The target was ribosome-binding factor A from Candidatus Taylorbacteria.

Target sequence: MNSKVEETKKKNDKIAAIVSVAASEFFKRESDRTSMITVTRTEIKDRSKKALIYITVFPEDKEETALSFTKRKRTELHNYLINETGLVMVPFVDIEIDIGEKNRQKIEAIKLDIK

Starting nanobody, numbered sequentially along its chain: QVQLQESGGGLVQAGDSLRLSCAASGRTFDTQAMGWFRQAPGKEREFVAGITLRDGSTHYADFVKGRFTISRDNVKNTVYLQMNSLKPEDTAVYYCAASYYEDGLDYAEQYAYWGQGTQVTVSS

Structure prediction before any mutation:
């Protein structure tokens, strides 16, 4: 029982790593240089049919524009994954801001301020 | 793995109505939205209308101004564009498109599948 769950998680972790690396490369090539887009993690969903790519953007005031840019490129990124990776079943990608990283940093700042 | 076939185009006079149909076949389960685009000679393809397949939400280009209505038939996997009060400016090839995403319906690059197009010509 638990070994099948671990095998699925291990497979998804490998897919997530491949997608994260490829997405990072793709965004570097497609960047307009007005912001820095960093892939922080990828989550595999829907029985490996979907990949949710989390990003951070610097500077922060470019975040909305960068997110819109990456979402417009989802189909091109999917095609990039087909052509540049060895994945048999390429997941459809979506992109979100890594709110978890932002919240972690906000919590760290609050800890410094509490007396 | 999705095939789209438009129909219903033709030559009409200004003020007339026309209904376009787009039949989807193949692996349509994963598609989340369909849309209509149009392209006049020498111009870029432009968004006309889109519909999300989950909840039926609709989006229209500003030039539509209530003249066109997008709708769907989930049983037949068909999307329609009802075009009323047609103007010569509506003359174009109309393309049906399908997307794996429910947002950004007005952005042509997001659509993975496209039909061959159907000609609509509106004379004065």
């Amino acid at each position: 029982m638990n070994s099948k769950v671990e095998e699925t998680k291990k497979k998804n972790d490998k897919i997530a790593a491949i997608v994260s690396v490829a997405a990072s490369e793709f965004f570097k090539r497609e960047s307009d240089r007005t912001s820095m887009i960093t892939v922080t993690r990828t989550e595999i969903k829907d029985r490996s049919k979907k990949a949710l790519i989390y990003i951070t953007v610097f500077p922060e005031d470019k975040e909305e524009t960068a997110l819109s840019f990456t979402k417009r490129k989802r189909t091109e990124l999917h095609n990039y994954l087909i052509n540049e990776t060895g994945l048999v079943m390429v997941p459809f990608v979506d992109i979100e801001i890594d709110i978890g990283e932002k919240n972690r940093q906000k919590i760290e700042a609050i800890k410094l301020d509490i007396k | 793995q999705v095939q789209l076939q438009e129909s219903g185009g033709g030559l009409v006079q200004a003020g007339d109505s026309l209904r376009l149909s787009c039949a989807a076949s193949g692996r349509t389960f994963d598609t989340q939205a369909m849309g209509w685009f149009r392209q006049a000679p020498g111009k870029e393809r432009e968004f006309v209308a889109g519909i999300t397949l989950r909840d039926g939400s609709t989006h229209y280009a500003d030039f539509v101004k209530g003249r066109f209505t997008i709708s769907r038939d989930n049983v037949k996997n068909t999307v329609y564009l009802q075009m009323n009060s047609l103007k010569p400016e509506d003359t174009a090839v109309y393309y049906c498109a399908a997307s794996y995403y429910e947002d950004g319906l007005d952005y042509a690059e997001q659509y993975a599948y496209w039909g061959q197009g159907t000609q609509v010509t509106v004379s004065s």

Every complex described here was modeled, and every binding outcome is a prediction from those models rather than a measurement.

The first mutant changed Gly104 to Ile and Gln110 to Leu in the binder's CDR3 loop, which, from what the model said, likely enhanced binding. Gly104 had made no steady contact, whereas Ile104 grazed the target's Lys71, Arg72 and Arg74. Leu110 gave up glutamine's hydrogen bond to Arg74 but packed against Arg72 and kept a backbone hydrogen bond to Thr75. Lysine and arginine have long hydrocarbon stems, which may have suited these nonpolar side chains. Both edits entered the running best.

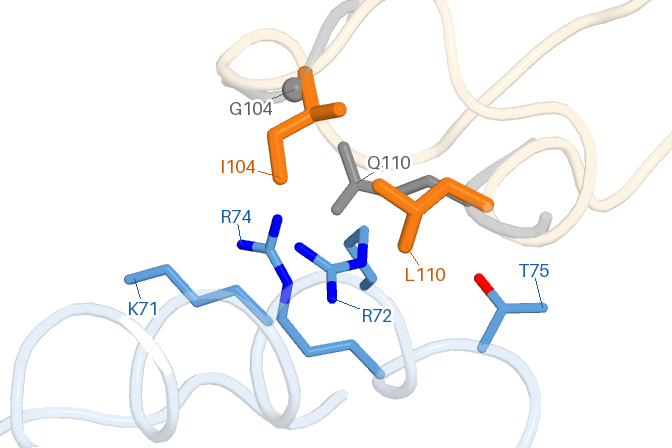
Gly104 to Ile and Gln110 to Leu near Lys71, Arg72, Arg74 and Thr75, with old side chains gray, new ones orange and target residues blue. In every panel, a dashed line is a polar contact in that particular model; the discussion ignores those that don't recur across predictions.

What Tyr107 to Glu and Leu110 to Gln did to predicted binding, relative to the running best, was reduce it. Glu107 lay against the target's Arg72, as tyrosine had, without forming a salt bridge. Gln110 added hydrogen bonds to Arg74 and the backbone of Lys71 and Arg72. Polar groups must shed water to bind, so the extra bonds may not have repaid the loss of nonpolar surface. Neither edit was kept.

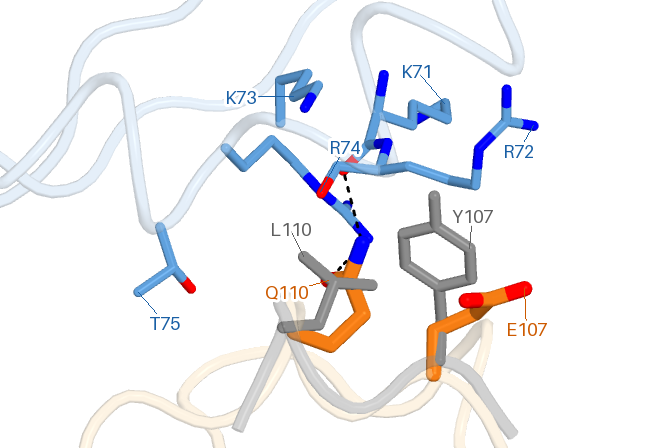
Tyr107 to Glu and Leu110 to Gln beside target residues Lys71 through Thr75.

Next came Asp30 to Asn, in CDR1, with Tyr100 to Trp, in CDR3. Together they helped modeled binding. Tyr100 had packed only on the target's strand residue Phe92, but the larger tryptophan also reached the helical Thr75 and His78, plausibly burying more surface. Neutral Asn30 settled against Phe92, where aspartate had made no steady contact. Elsewhere, the binder's Glu109 gained a salt bridge to Lys73. Both edits were carried forward.

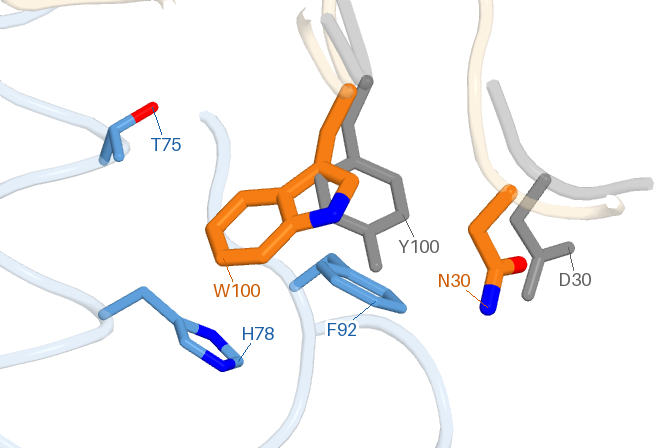
Asp30 to Asn and Tyr100 to Trp with the target's Thr75, His78 and Phe92.

Benchmarked against the running best, the mutant combining Tyr101 to Phe, Asp106 to Glu and Glu109 to Pro ranked higher for predicted binding. Phe101 lost tyrosine's packing and backbone hydrogen bond at the target's Val93, resting instead on Arg74 and Thr75. Glu106, one carbon longer than the uninvolved aspartate, formed a salt bridge with Arg72. Pro109 only brushed Thr75, giving up the Lys73 salt bridge but removing a negative charge near the target's Glu76. Any of these could have contributed, and all three joined the running best.

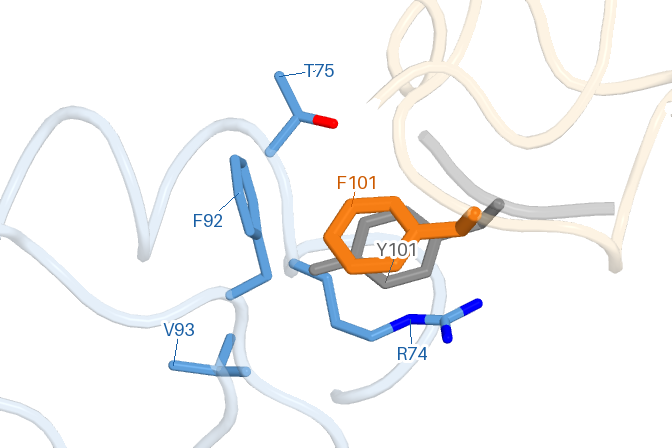
Tyr101 to Phe with the target's Arg74, Thr75, Phe92 and Val93.

By the model's account, Ile104 to Trp, Glu106 to Ser and Tyr107 to Ile likely diminished binding greatly. All three original residues had contacted the target's Arg72, and serine could not replace the salt bridge. The mutant had no reliable placement, so its new contacts were unknown, and it was dropped.

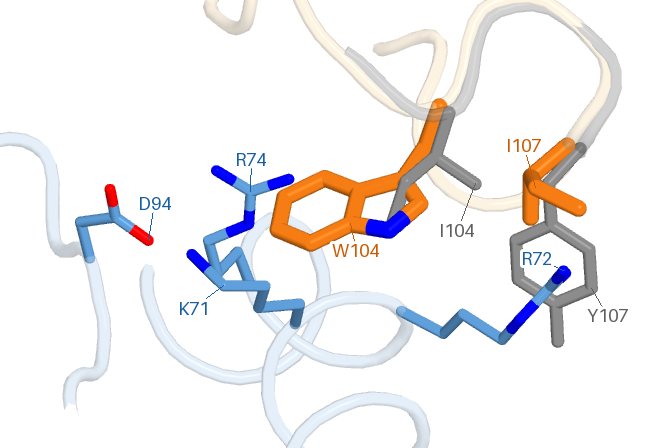
Ile104 to Trp and Tyr107 to Ile, laid onto the earlier pose near the target's Lys71, Arg72 and Arg74.

The effect of Trp100 to Phe and Phe101 to Tyr on computed binding was to reduce it sharply. Phe100 kept the target's Phe92 but lost Thr75 and His78, while Tyr101 regained the hydrogen bond to Val93's backbone. The binder's Asn30 also lost its packing on Phe92, and Leu110 its packing on Arg72. One restored bond apparently could not offset this, and the running best stood.

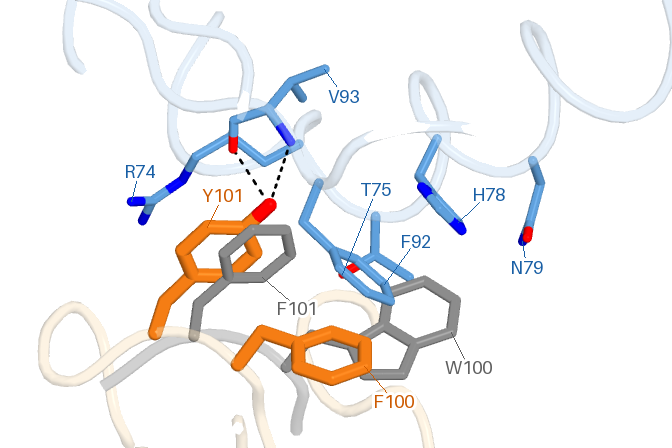
Trp100 to Phe and Phe101 to Tyr with the target's Arg74, Thr75, His78, Phe92 and Val93.

Then came Asp103 to Arg with Ala112 to Asn, which badly hurt predicted binding and were discarded. Asp103 had formed a salt bridge with the target's Arg74, whereas Ala112 had scarcely reached Thr75. No trustworthy pose emerged, but placing a positive charge beside a basic patch was a plausible cause.

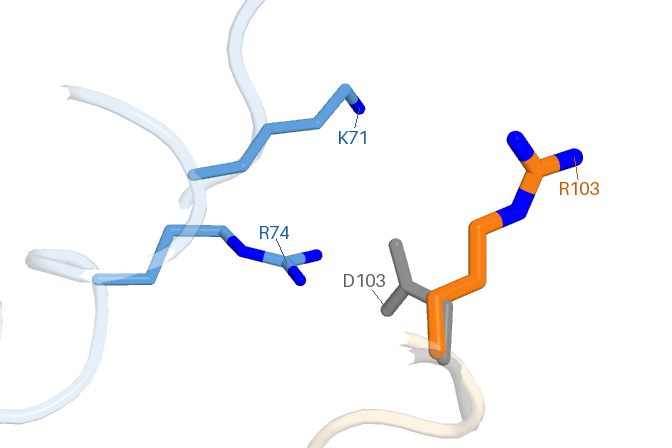
Asp103 to Arg, laid onto the earlier pose beside the target's Lys71 and Arg74.

Against the running best, the mutant with Phe101 to Trp, Tyr107 to Phe and Leu110 to Tyr ranked far lower for modeled binding and was set aside. The original residues had covered the target's Arg72, Arg74 and Thr75. Two larger side chains might have crowded this helix, though the pose was too uncertain to tell.

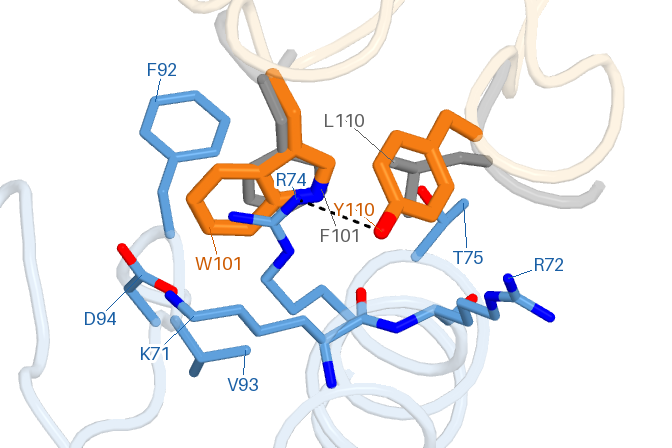
Phe101 to Trp and Leu110 to Tyr near the target's Arg72, Arg74, Thr75 and Phe92.

The model suggested that Phe101 to Trp with Leu110 to His likely weakened binding severely. Trp101 kept phenylalanine's contacts, added the target's Phe92 and Val93, and hydrogen-bonded to Thr75. His110 hydrogen-bonded to Arg74 but lost leucine's packing on Arg72. The contacts did not readily explain so large a drop, a reminder that more contacts need not mean a better design. Neither edit stayed.

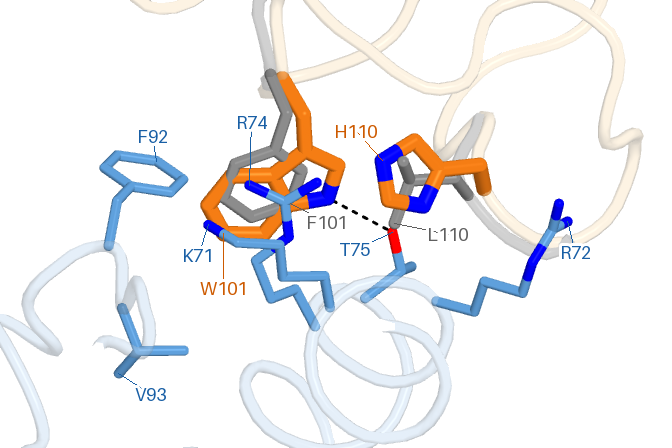
Phe101 to Trp and Leu110 to His with the target's Arg72, Arg74, Thr75, Phe92 and Val93.

What Pro109 to Glu and Leu110 to Asn did to expected binding was reduce it steeply, and no dependable pose remained. Glutamate may have brought back repulsion from the target's Glu76, while polar asparagine may have poorly replaced leucine against Arg72 and Arg74. The running best was unchanged.

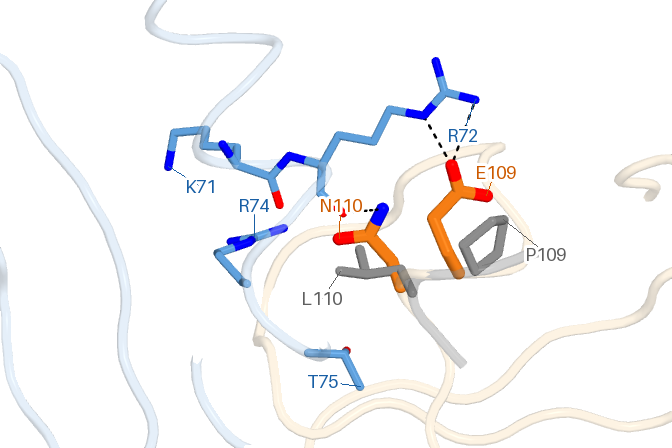
Pro109 to Glu and Leu110 to Asn near the target's Arg72, Arg74 and Thr75.

Consider next Phe101 to Tyr, Asp103 to Leu and Ile104 to Met. They greatly hurt predicted binding and were not kept. Leucine could not sustain the salt bridge to the target's Arg74, and the other edits altered residues lying on Lys71 through Thr75. Without a credible pose, their effects could not be separated.

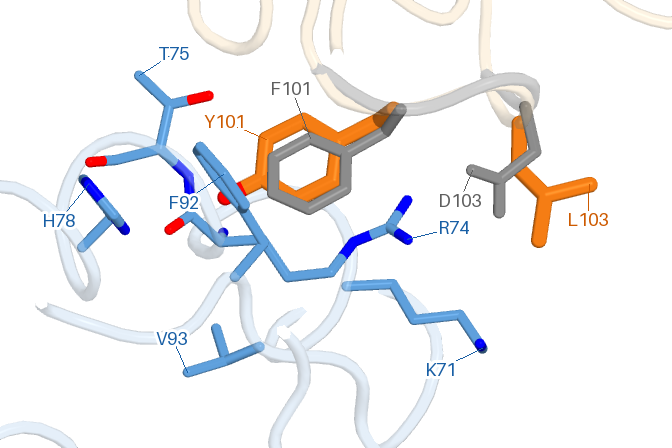
Phe101 to Tyr and Asp103 to Leu, laid onto the earlier pose near the target's Lys71, Arg74, Thr75 and Val93.

Compared with the running best, Trp100 to Tyr with Ile104 to Gly ranked much lower for computed binding and was abandoned. The model could not place this mutant confidently. Both edits restored starting residues, presumably sacrificing tryptophan's reach to the target's Thr75 and His78 and isoleucine's packing on Lys71 and Arg72.

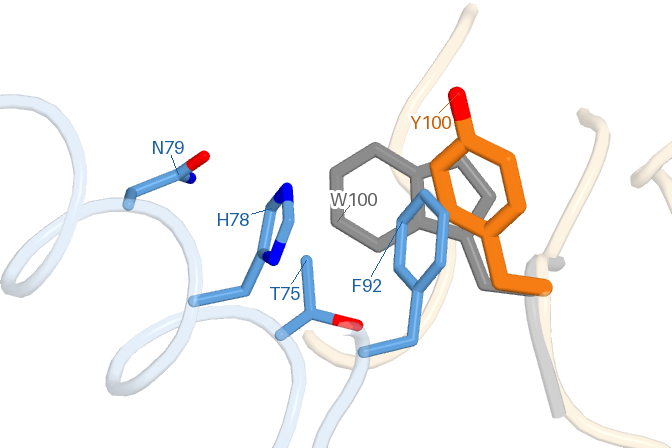
Trp100 to Tyr with the target's Thr75, His78, Asn79 and Phe92.

From what the model said, Trp100 to Phe and Leu110 to Met likely diminished binding by a wide margin. Phe100 again touched only the target's Phe92. Met110 merely skimmed Arg74 and Thr75, without leucine's packing or backbone hydrogen bond. The pose shifted and the binder's Glu106 lost its salt bridge to Arg72, suggesting that Trp100 and Leu110 had helped seat the loop. Both original residues stayed.

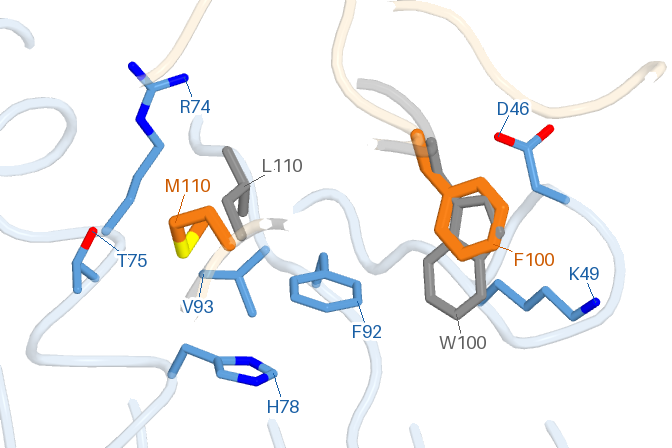
Trp100 to Phe and Leu110 to Met near the target's Arg74, Thr75, His78 and Phe92, with the old binder laid onto the new pose.

What Asp103 to Ile and Ala112 to Pro did to predicted binding was lower it drastically, so they were dropped. Isoleucine offered no charge for the target's Arg74, and proline may have distorted the loop near Thr75, although no convincing pose was available to check.

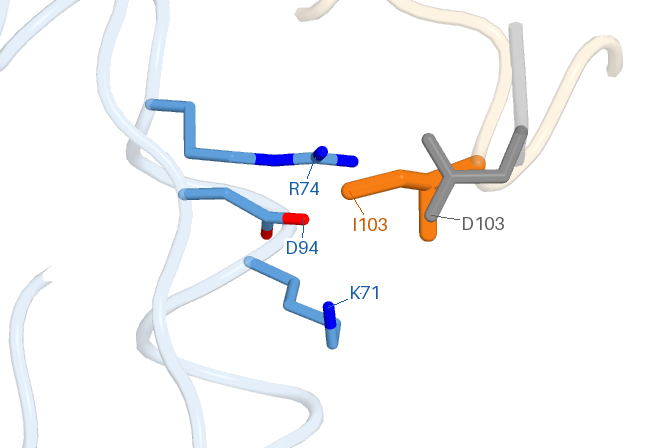
Asp103 to Ile, laid onto the earlier pose near the target's Lys71, Arg74 and Asp94.

Now take Asn30 to Asp with Tyr107 to Asn. The pair hurt modeled binding considerably and was not retained. Its placement was unreliable, but the edits returned a charge to the position beside the target's nonpolar Phe92 and removed the ring lying on Arg72. Either could have been costly.

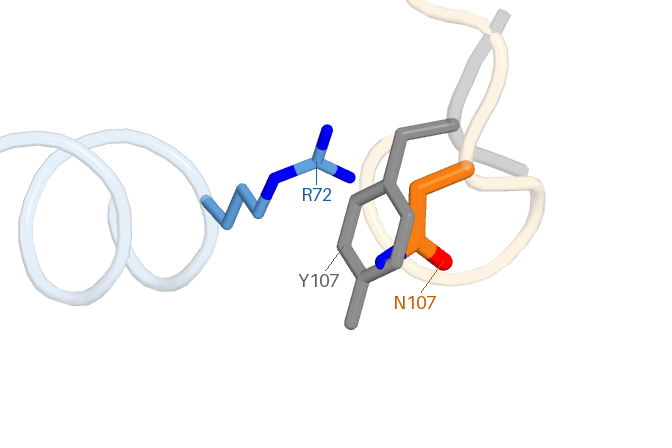
Tyr107 to Asn, laid onto the earlier pose beside the target's Arg72.

Benchmarked against the running best, Asp103 to Tyr with Tyr107 to Phe ranked far lower for predicted binding, gave no firm pose and was discarded. Phenylalanine preserved a ring for the target's Arg72, so losing the salt bridge to Arg74 seemed the likelier cause, though the missing hydroxyl could also have mattered.

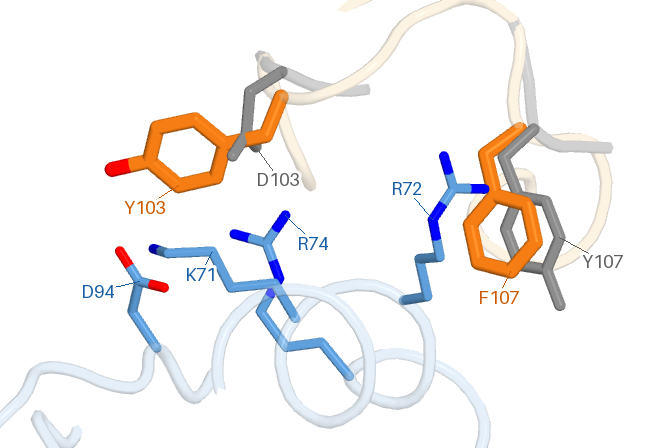
Asp103 to Tyr and Tyr107 to Phe, laid onto the earlier pose near the target's Lys71, Arg72 and Arg74.

According to the model, Asn30 to Glu with Pro109 to Met likely weakened binding greatly. The complex was too uncertain to show new contacts. Charge again replaced the neutral residue on the target's Phe92, and although proline had made little contact, its rigidity may have supported the loop. Neither edit was adopted.

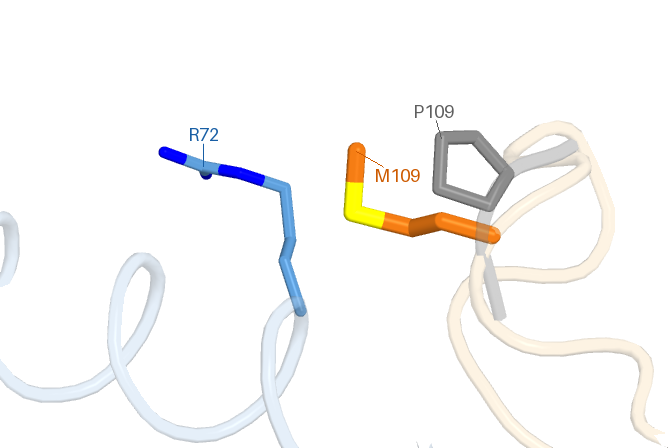
Pro109 to Met near the target's Arg72.

The effect of Asp103 to Glu and Tyr107 to Leu on computed binding, relative to the running best, was a large reduction, with no reliable pose. Glutamate preserved the charge, so the salt bridge to the target's Arg74 may have required aspartate's shorter reach, or Arg72 may have needed an aromatic partner. The edits were not kept.

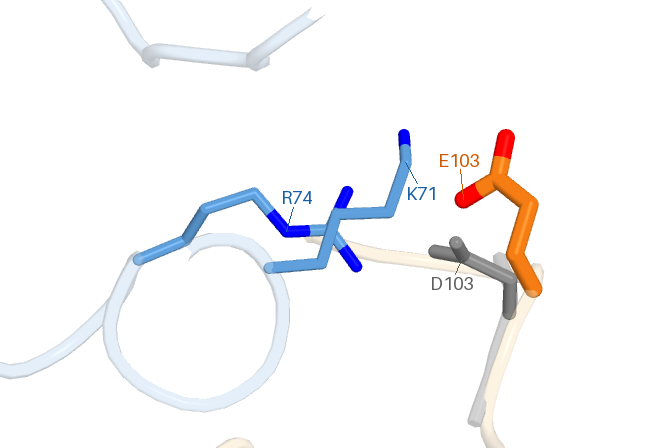
Asp103 to Glu, laid onto the earlier pose beside the target's Lys71 and Arg74.

The best design overall was the fourth mutant, carrying Asn30, Trp100, Phe101, Ile104, Glu106, Pro109 and Leu110. Its predicted binding was far better than the starting nanobody's, and its interface was modeled with confidence.

Final sequence: QVQLQESGGGLVQAGDSLRLSCAASGRTFNTQAMGWFRQAPGKEREFVAGITLRDGSTHYADFVKGRFTISRDNVKNTVYLQMNSLKPEDTAVYYCAASWFEDILEYAPLYAYWGQGTQVTVSS

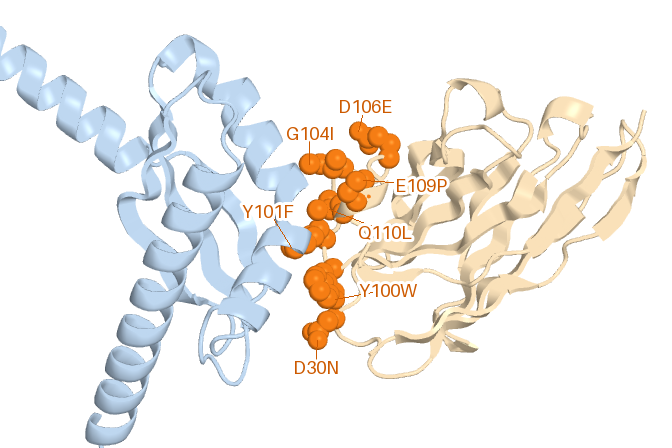
The final complex, with the target pale blue, the binder pale orange and side chains that differ from the start as orange spheres.

The predictions favored a binder that met the target's basic helix with both packing and negative charge. Binder residues Ile104, Tyr107 and Leu110 lay against Lys71, Arg72 and Arg74, and Leu110's backbone hydrogen-bonded to Thr75. Asp103 paired with Arg74, and Glu106 with Arg72. Alongside, the models favored tryptophan at binder position 100 to span Thr75, His78 and Phe92, phenylalanine at 101 on Arg74 and Thr75, neutral asparagine at 30 against Phe92, and proline at 109.

The predictions disfavored mutants that replaced Asp103 or Tyr107, shrank Trp100, enlarged Phe101, put acids at 30 or 109, or traded Leu110 for polar or more flexible side chains, even when hydrogen bonds were gained. Because every mutant combined edits, these preferences remained inferences about individual positions.